Design review: a 64-residue minibinder against the flagellar chaperone FliS

The target is the flagellar secretion chaperone FliS from Ectothiorhodospiraceae, possibly one domain of the full sequence. FliS proteins bind flagellin in the cell and keep it from assembling too early.

Target sequence: MTYANMKLNQYQQVNNQSAEYADPHRLIQMLMEGFITRTAEAKAAMERGDINAKNTAVKKACGILHGLLDSLDFDKGGELASNLASMYFYQEKTLLLGHSRNEPEKLDEVMRLMREVKAGWDGIRDQAASEPDQRQTPPPESVGSISVSG

Starting binder sequence: VEFESEEDAKRVIREAFEEIREQFSDMSGEEAAEEAASYFSPEALLSAVRRQLLGIPDDDDDDD

Folding the sequences together gives this model.
């Protein structure tokens, strides 16, 4: 009874994160958010002198970058895939340098960069949701089609 | 190509996504998201999410 309930809750937590049901665009969003979170944890650990927590958070942040890098299909993705790979490489280099030198500003830099990538990634899905714009043919009803501000 | 600065990296990434959005401008947002996501291996993405975000295995150890 209680034991079975606890196992069910753990299973539901995994399903509630929806990783197995999320489309790949959402999986990538989740990874980017996770990278930001782990890097922020590393920065906080750095500020309090907790070397073990810093090492753990950096390892997890790098693991996320490696997952994103390894998932790229350069044949299909062309220039976007190449630019993303360059960004992930730059972020890892900068993160590791900040980690080894205890420079929290470099951790801030990689978080800002991932937010930039995520904004571009999010924008792909949002573009058509906000706007089919004005390409709709005006109704043929009237010659005074100037009426619609648009 | 390697980026020389944070500002250069931001500019390159913004331009790359603007080109993608123009390229996909005739698609719905859902179609565009699917097309862009096809540039990634879904199997590798799911593996990364399971290991890094869901904590499977979640002990900060990665042996399995």
């Amino acid at each position: 009874m209680t034991y079975a309930n606890m196992k069910l809750n753990q299973y539901q937590q995994v399903n509630n994160q929806s990783a197995e049901y999320a489309d790949p665009h959402r999986l990538i969003q989740m990874l980017m958010e996770g990278f930001i979170t782990r890097t922020a944890e590393a920065k906080a650990a750095m500020e309090r002198g907790d070397i073990n927590a810093k090492n753990t958070a950096v390892k997890k942040a790098c693991g996320i970058l490696h997952g994103l890098l390894d998932s790229l299909d350069f044949d299909k993705g062309g220039e976007l895939a190449s630019n993303l790979a360059s960004m992930y490489f730059y972020q890892e280099k900068t993160l590791l340098l900040g980690h080894s030198r205890n420079e929290p500003e470099k951790l801030d830099e990689v978080m800002r960069l991932m937010r930039e990538v995520k904004a571009g990634w999010d924008g792909i899905r949002d573009q058509a949701a906000s706007e089919p714009d004005q390409r709709q043919t005006p109704p043929p009803e009237s010659v005074g089609s100037i009426s619609v501000s648009g | 190509v390697e980026f020389e600065s944070e500002e250069d990296a931001k500019r390159v990434i913004r331009e790359a996504f603007e080109e993608i959005r123009e390229q996909f401008s005739d698609m719905s947002g859902e179609e565009a998201a699917e097309e862009a996501a096809s540039y990634f291996s879904p199997e590798a993405l799911l593996s990364a999410v399971r290991r890094q975000l869901l904590g499977i295995p979640d002990d900060d150890d990665d042996d399995d």

The site on FliS is almost entirely helical. Its greasy part includes the target's Leu27, Ile28, Leu31, Leu80, Leu84, Trp121 and Ile124, and charged residues such as Glu109, Arg112, Glu116 and Arg125 lie around it. The starting binder places Phe17 and Phe40 against the greasy part, small alanines on its second helix near the target's Pro24, His25 and Trp121, and Glu6 in a salt bridge with the target's Arg112. Both the structures and the changes in binding come from a computational model that scores predicted interfaces; nothing here is measured. Each candidate is built from the best design so far and replaces it only if predicted to be better.

1. This candidate carries two mutations, aspartate in place of Ser5 and tyrosine in place of Leu53. With them, the binder likely ranks alongside the best design so far, which stays as it is. Residue 5, in a loop, hardly meets the target's Tyr90 in either form. On helix 3, Leu53 sits against the target's Met30 and Leu31; Tyr53 keeps Met30 and adds a hydrogen bond to its backbone, but loses Leu31. That polar gain may offset the lost greasy contact.

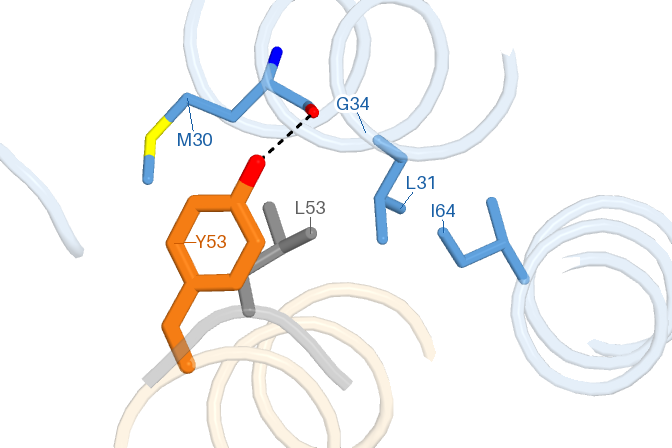
Tyrosine in place of Leu53 (old side chain gray, new one orange), with the target's Met30, Leu31, Gly34 and Ile64 in blue. Throughout, dashed lines are the polar contacts of just the one model drawn; the text counts only contacts that most of the models share.

2. The mutations are isoleucine in place of Leu45 and glutamate in place of Gln52, both on helix 3. Per the model, they probably enhance recognition of the target, and the pair is carried forward. Leu45 touches the target's Pro24, Leu27, Ile28 and Ser71; Ile45 gives up Pro24 and gains Leu31. Residue 52 stays on Gly63 and Ile64, and the nearby Leu54 picks up Asn16. The branched side chain may suit this greasy patch, but the two mutations are not tested apart.

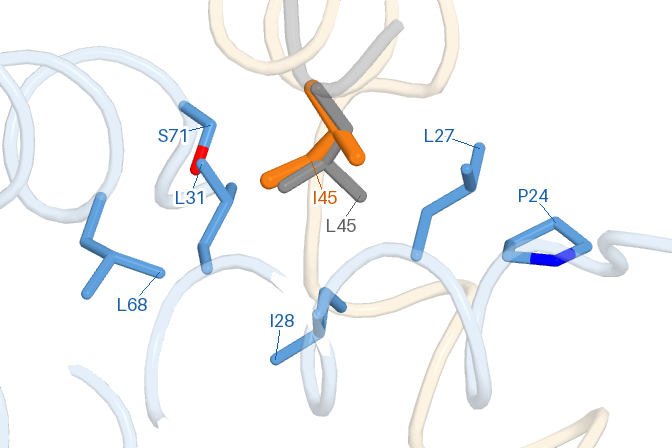
Isoleucine in place of Leu45, with the target's Pro24, Leu27, Ile28, Leu31, Leu68 and Ser71.

3. Here glutamine replaces both Lys10 and Glu30, and valine takes the place of Ile56. If the binder is edited this way, it is expected to bind the target just as strongly, so the best design so far stands. On helix 1, Lys10 touches the target's Leu113 and Glu116 but lies near the like charge of Arg112; Gln10 keeps only Leu113. On helix 2, Gln30 forms a hydrogen bond to Arg125, which Glu30 scarcely reaches in this model. Residue 56 has no steady contact. Relief from like charge may balance the contact lost at residue 10.

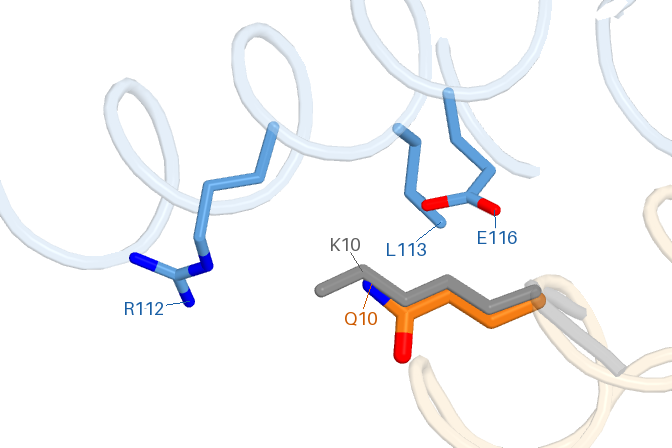
Glutamine in place of Lys10, with the target's Arg112, Leu113 and Glu116.

4. The mutations are tyrosine in place of Glu6 and tyrosine in place of Leu54. With them, the binder likely ranks below the best design so far and is dropped. On helix 1, Glu6 makes a salt bridge with the target's Arg112, despite the like charge of Glu109 nearby. Tyr6 still touches both, along with Leu113, and keeps the backbone hydrogen bond to Tyr90, but it has no charge to pair with Arg112, a likely cost. Residue 54 trades Asn16 for Tyr11, and neighbouring Arg14 loses its contact with Glu116.

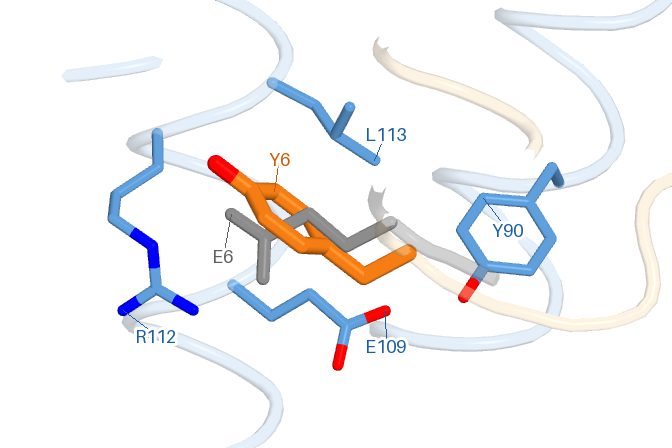
Tyrosine in place of Glu6, with the target's Tyr90, Glu109, Arg112 and Leu113.

5. This candidate has lysine in place of Ala33, histidine in place of Ala37 and glutamate in place of Ile56. Per the model, the set probably impairs recognition of the target badly, and it is not kept. Ala33 and Ala37 lie on helix 2, the first against the target's His25 and Arg125, the second against Pro24 and His25. Lys33 has no steady contact, and His37 holds only Pro24. Ala36 also loses Trp121 and Ile124. Larger, polar side chains probably fit poorly here, and Lys33 shares its charge with Arg125.

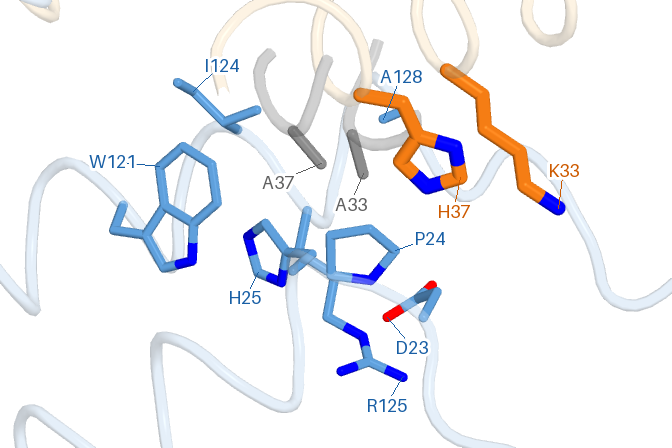
Histidine in place of Ala37 and lysine in place of Ala33, with the target's Asp23, Pro24, His25, Trp121, Ile124, Arg125 and Ala128.

6. Methionine replaces Glu2, isoleucine replaces Phe3 and proline replaces Ala36. If the binder is edited this way, it is expected to bind the target far less strongly, and the best design so far remains. Residue 2 has no steady contact. Ile3 still meets the target's Ser86, Met87 and Tyr90, and Pro36 still meets Trp121 and Ile124, so the direct contacts do not explain the size of the drop. Proline often disturbs a helix, which may matter at residue 36.

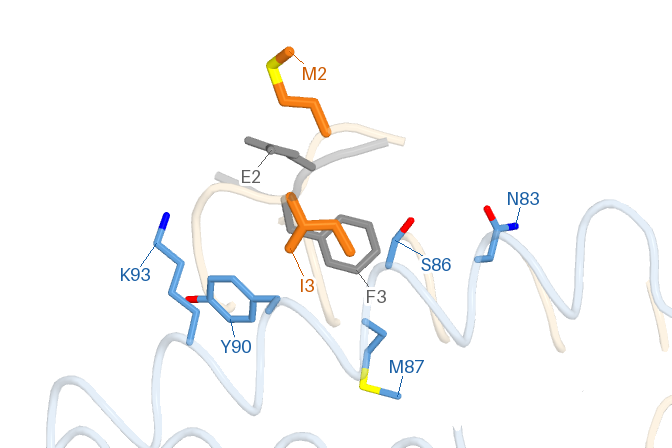
Isoleucine in place of Phe3 and methionine in place of Glu2, with the target's Asn83, Ser86, Met87, Tyr90 and Lys93.

7. The mutations are arginine in place of Ser28 and lysine in place of Ala37. With them, the binder likely ranks far below the best design so far, which is retained. Residue 28 grazes the target's Ala128 before and after. Lys37 keeps Pro24 but loses His25, and contacts disappear further off, including the backbone hydrogen bond from Val1 to Ser86. A long charged side chain is probably a poor match for the spot beside Pro24.

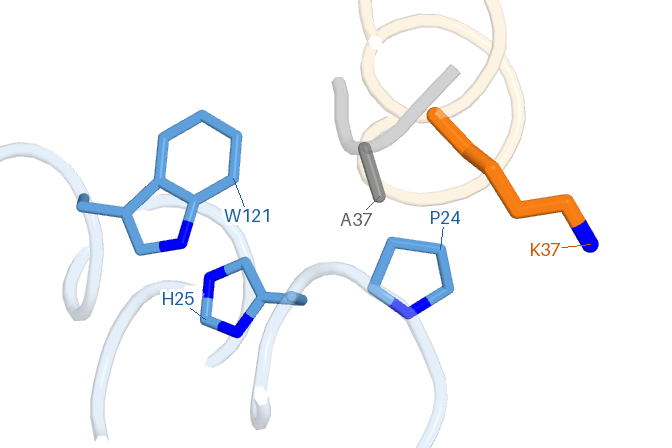
Lysine in place of Ala37, with the target's Pro24, His25 and Trp121.

8. Here methionine replaces Phe17, glutamine replaces Ala44 and phenylalanine replaces Leu54. Per the model, these mutations probably impair recognition of the target severely, and they are discarded. Phe17, on helix 1, reaches the target's Leu80, Leu84, Val117, Gly120, Trp121 and Ile124; Met17 keeps only Val117 and Gly120. Gln44 stays on Ser71, while Phe54 moves from Asn16 to Met30. The loss of an aromatic ring from the greasy centre is the likeliest cause, though not an isolated one.

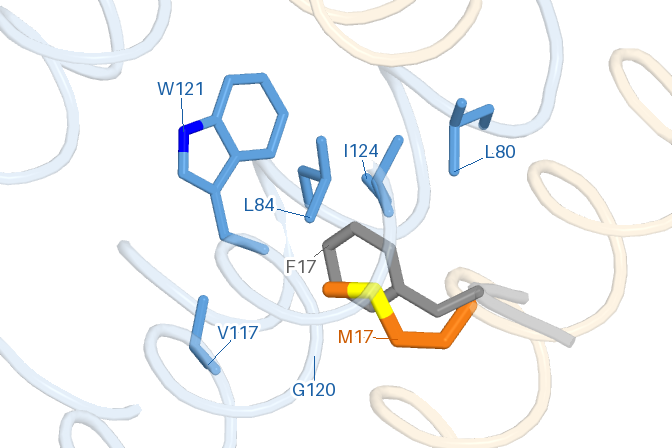
Methionine in place of Phe17, with the target's Leu80, Leu84, Val117, Gly120, Trp121 and Ile124.

9. The mutations are isoleucine in place of Phe3, tyrosine in place of Phe40 and glutamine in place of Arg50. If the binder is edited this way, it is expected to bind the target less strongly, so nothing carries over. Ile3 keeps all three of its target neighbours, and residue 50 has none. Tyr40 gains a hydrogen bond to the target's Tyr88 and a contact with Leu68, but loses Leu84. Placing a polar hydroxyl in a largely greasy pocket may cost more than the new bond returns.

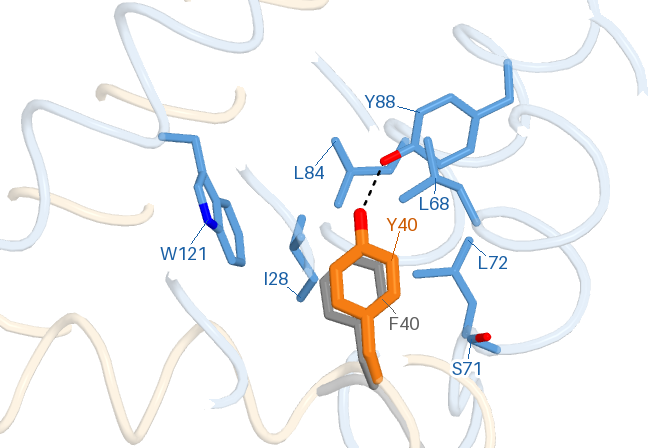
Tyrosine in place of Phe40, with the target's Ile28, Leu68, Ser71, Leu72, Leu84, Tyr88 and Trp121.

10. Tryptophan takes the place of Phe40 and proline the place of Ser41. With both, the binder likely ranks below the best design so far, which is unchanged. Trp40 keeps the target's Ile28, Leu72, Leu84 and Trp121 and adds a hydrogen bond to the backbone of Leu68, but leaves Ser71. Ser41 shares a backbone hydrogen bond with Ser71; Pro41 merely touches it. Ala44 and Ile45 also part from Ser71. The missing backbone bond is a plausible cause, though the larger ring may contribute.

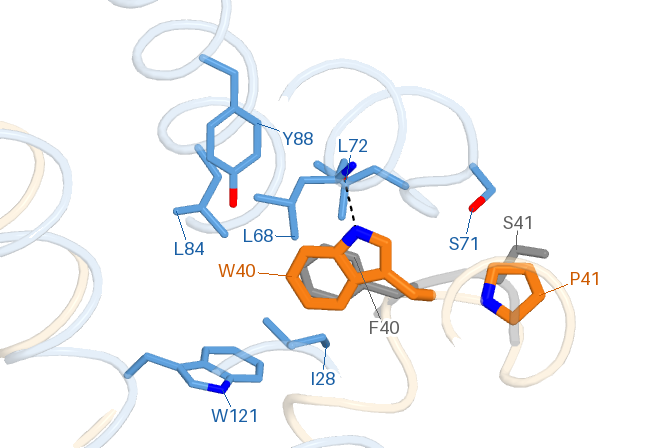
Tryptophan in place of Phe40 and proline in place of Ser41, with the target's Ile28, Leu68, Ser71, Leu72, Leu84, Tyr88 and Trp121.

11. This candidate has glycine in place of Phe3 and valine in place of Ser38. Per the model, the pair probably impairs recognition of the target strongly, and it is left behind. Phe3 covers the target's Ser86, Met87 and Tyr90; Gly3, lacking a side chain, holds none of them, and Val1 loses its backbone hydrogen bond to Ser86. Val38 stays at the fringe, near Asp73 and Lys76. The emptied position 3 is the likelier source of the loss.

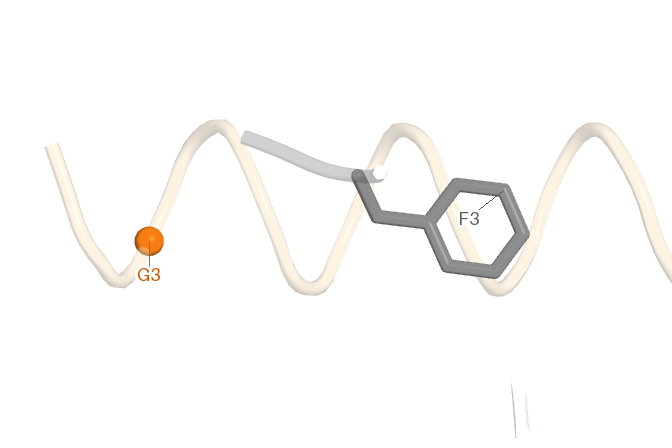
Glycine in place of Phe3, with the old binder laid onto the new pose; no target residue is close enough to be drawn.

12. Serine replaces both Arg21 and Ala37, and isoleucine replaces Tyr39. If the binder is edited this way, it is expected to bind the target less strongly, and the best design so far holds. Ser21 forms a hydrogen bond to the target's Gln127, and Ser37 forms one to the backbone of His25 while staying on Pro24. Ile39 keeps the backbone hydrogen bond with Asp73 and gains Leu72, but loses Lys76. With two new hydrogen bonds, the contacts do not clearly account for the decline.

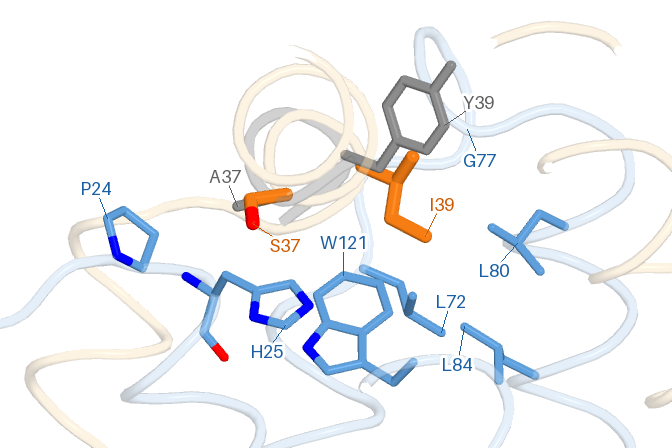
Isoleucine in place of Tyr39 and serine in place of Ala37, with the target's Pro24, His25, Leu72, Gly77, Leu80, Leu84 and Trp121.

13. The mutations are methionine in place of Val1, serine in place of Ala16 and leucine in place of Pro42. With them, the binder likely ranks above the best design so far, and all three are carried forward. Met1 keeps the backbone hydrogen bond to the target's Ser86. Ser16, on helix 1, gains a hydrogen bond to Asn83, which Ala16 only grazes. Leu42, at helix 3, finds Pro24, where Pro42 has no steady contact. Both additions fit their surroundings, polar to polar and greasy to greasy, but the credit cannot be divided.

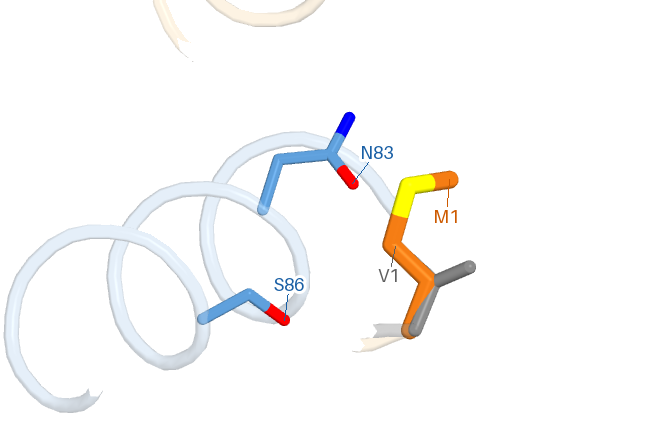
Methionine in place of Val1, with the target's Asn83 and Ser86.

14. Here alanine replaces Glu18, aspartate replaces Glu30 and asparagine replaces Glu52. Per the model, this probably leaves recognition of the target intact, and the best design so far stays. Residue 18 has no steady contact. Asp30 keeps the salt bridge with the target's Arg125, as its matching charge would suggest, and Asn52 remains on Gly63 and Ile64.

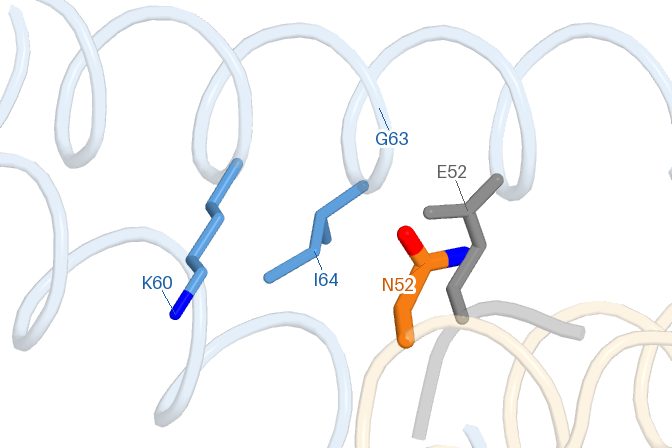
Asparagine in place of Glu52, with the target's Lys60, Gly63 and Ile64.

15. The mutations are phenylalanine in place of Ala9 and glutamine in place of Arg21, both on helix 1. If the binder is edited this way, it is expected to bind the target far less strongly, so neither is kept. Phe9 touches the target's Tyr90 and Leu113 as well as Met87, and Gln21 gains a hydrogen bond to the backbone of Gly123. Yet Glu6 loses its backbone hydrogen bond to Tyr90, and Lys10 leaves Leu113. The bulk of Phe9 may push its neighbours out of place.

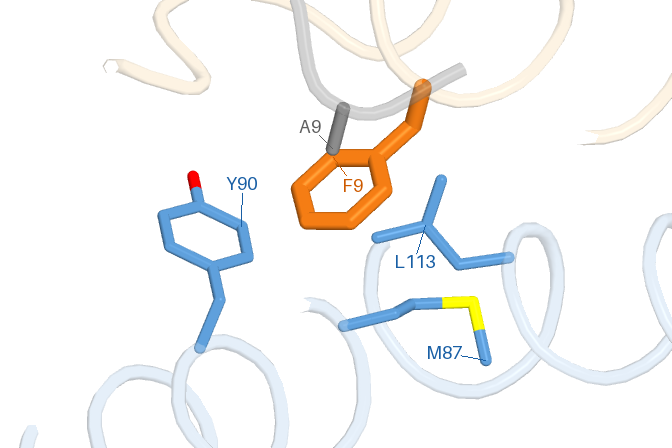
Phenylalanine in place of Ala9, with the target's Met87, Tyr90 and Leu113.

16. Glycine replaces Ser5, asparagine replaces Arg21 and arginine replaces Leu53. With these, the binder likely ranks alongside the best design so far, which is not replaced. Arg53 only grazes the target's Met30 and loses Leu31, Asn21 is similarly loose, and Phe24 drops its backbone hydrogen bond to Gln127. The contacts alone would suggest a decline, so they do not explain the even result.

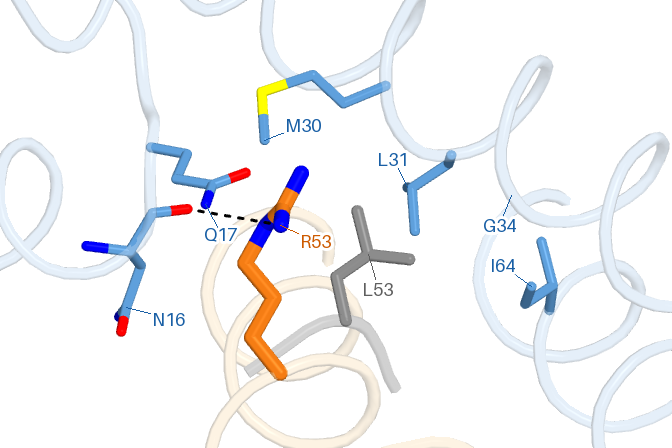
Arginine in place of Leu53, with the target's Asn16, Gln17, Met30, Leu31, Gly34 and Ile64.

The overall best is the candidate from paragraph 13, which unites its three mutations with Ile45 and Glu52. It is predicted to bind better than the starting design.

Final binder sequence: MEFESEEDAKRVIRESFEEIREQFSDMSGEEAAEEAASYFSLEAILSAVRRELLGIPDDDDDDD

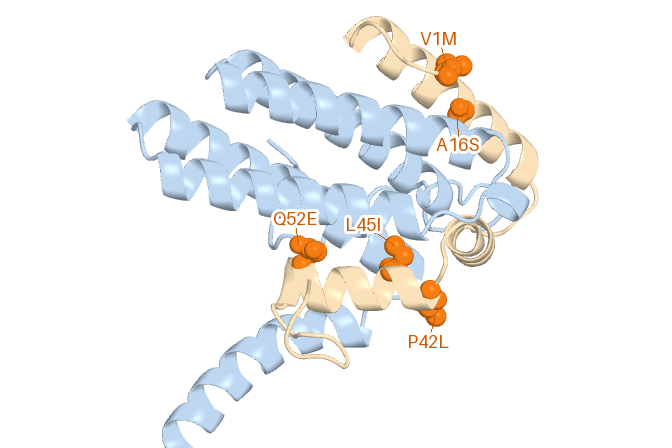
The whole final complex, target pale blue and binder pale orange, with the side chains that differ from the start as orange spheres.

What this target wants from a binder, as far as the predictions favor anything, is a greasy core with a few well-placed polar contacts. Phenylalanine is favored at 17 and 40: methionine at 17, and tyrosine or tryptophan at 40, all appear in weaker candidates, though never alone. Position 3 needs a side chain, and phenylalanine is the safest choice, since isoleucine keeps the contacts but appears only in losing sets. Alanine is favored at 9, 33, 36 and 37, where bulk, charge or proline accompanies losses; even serine at 37 does. Glutamate at 6 suits the target's Arg112. Isoleucine at 45, serine at 16 and leucine at 42 belong to the improved sets, but their separate shares are unknown. Positions 10, 30, 52 and 53 look tolerant, and 21 gives no clear lesson. Above all, a new hydrogen bond or a larger contact should not be trusted by itself: several candidates gain one and are still predicted to bind less well.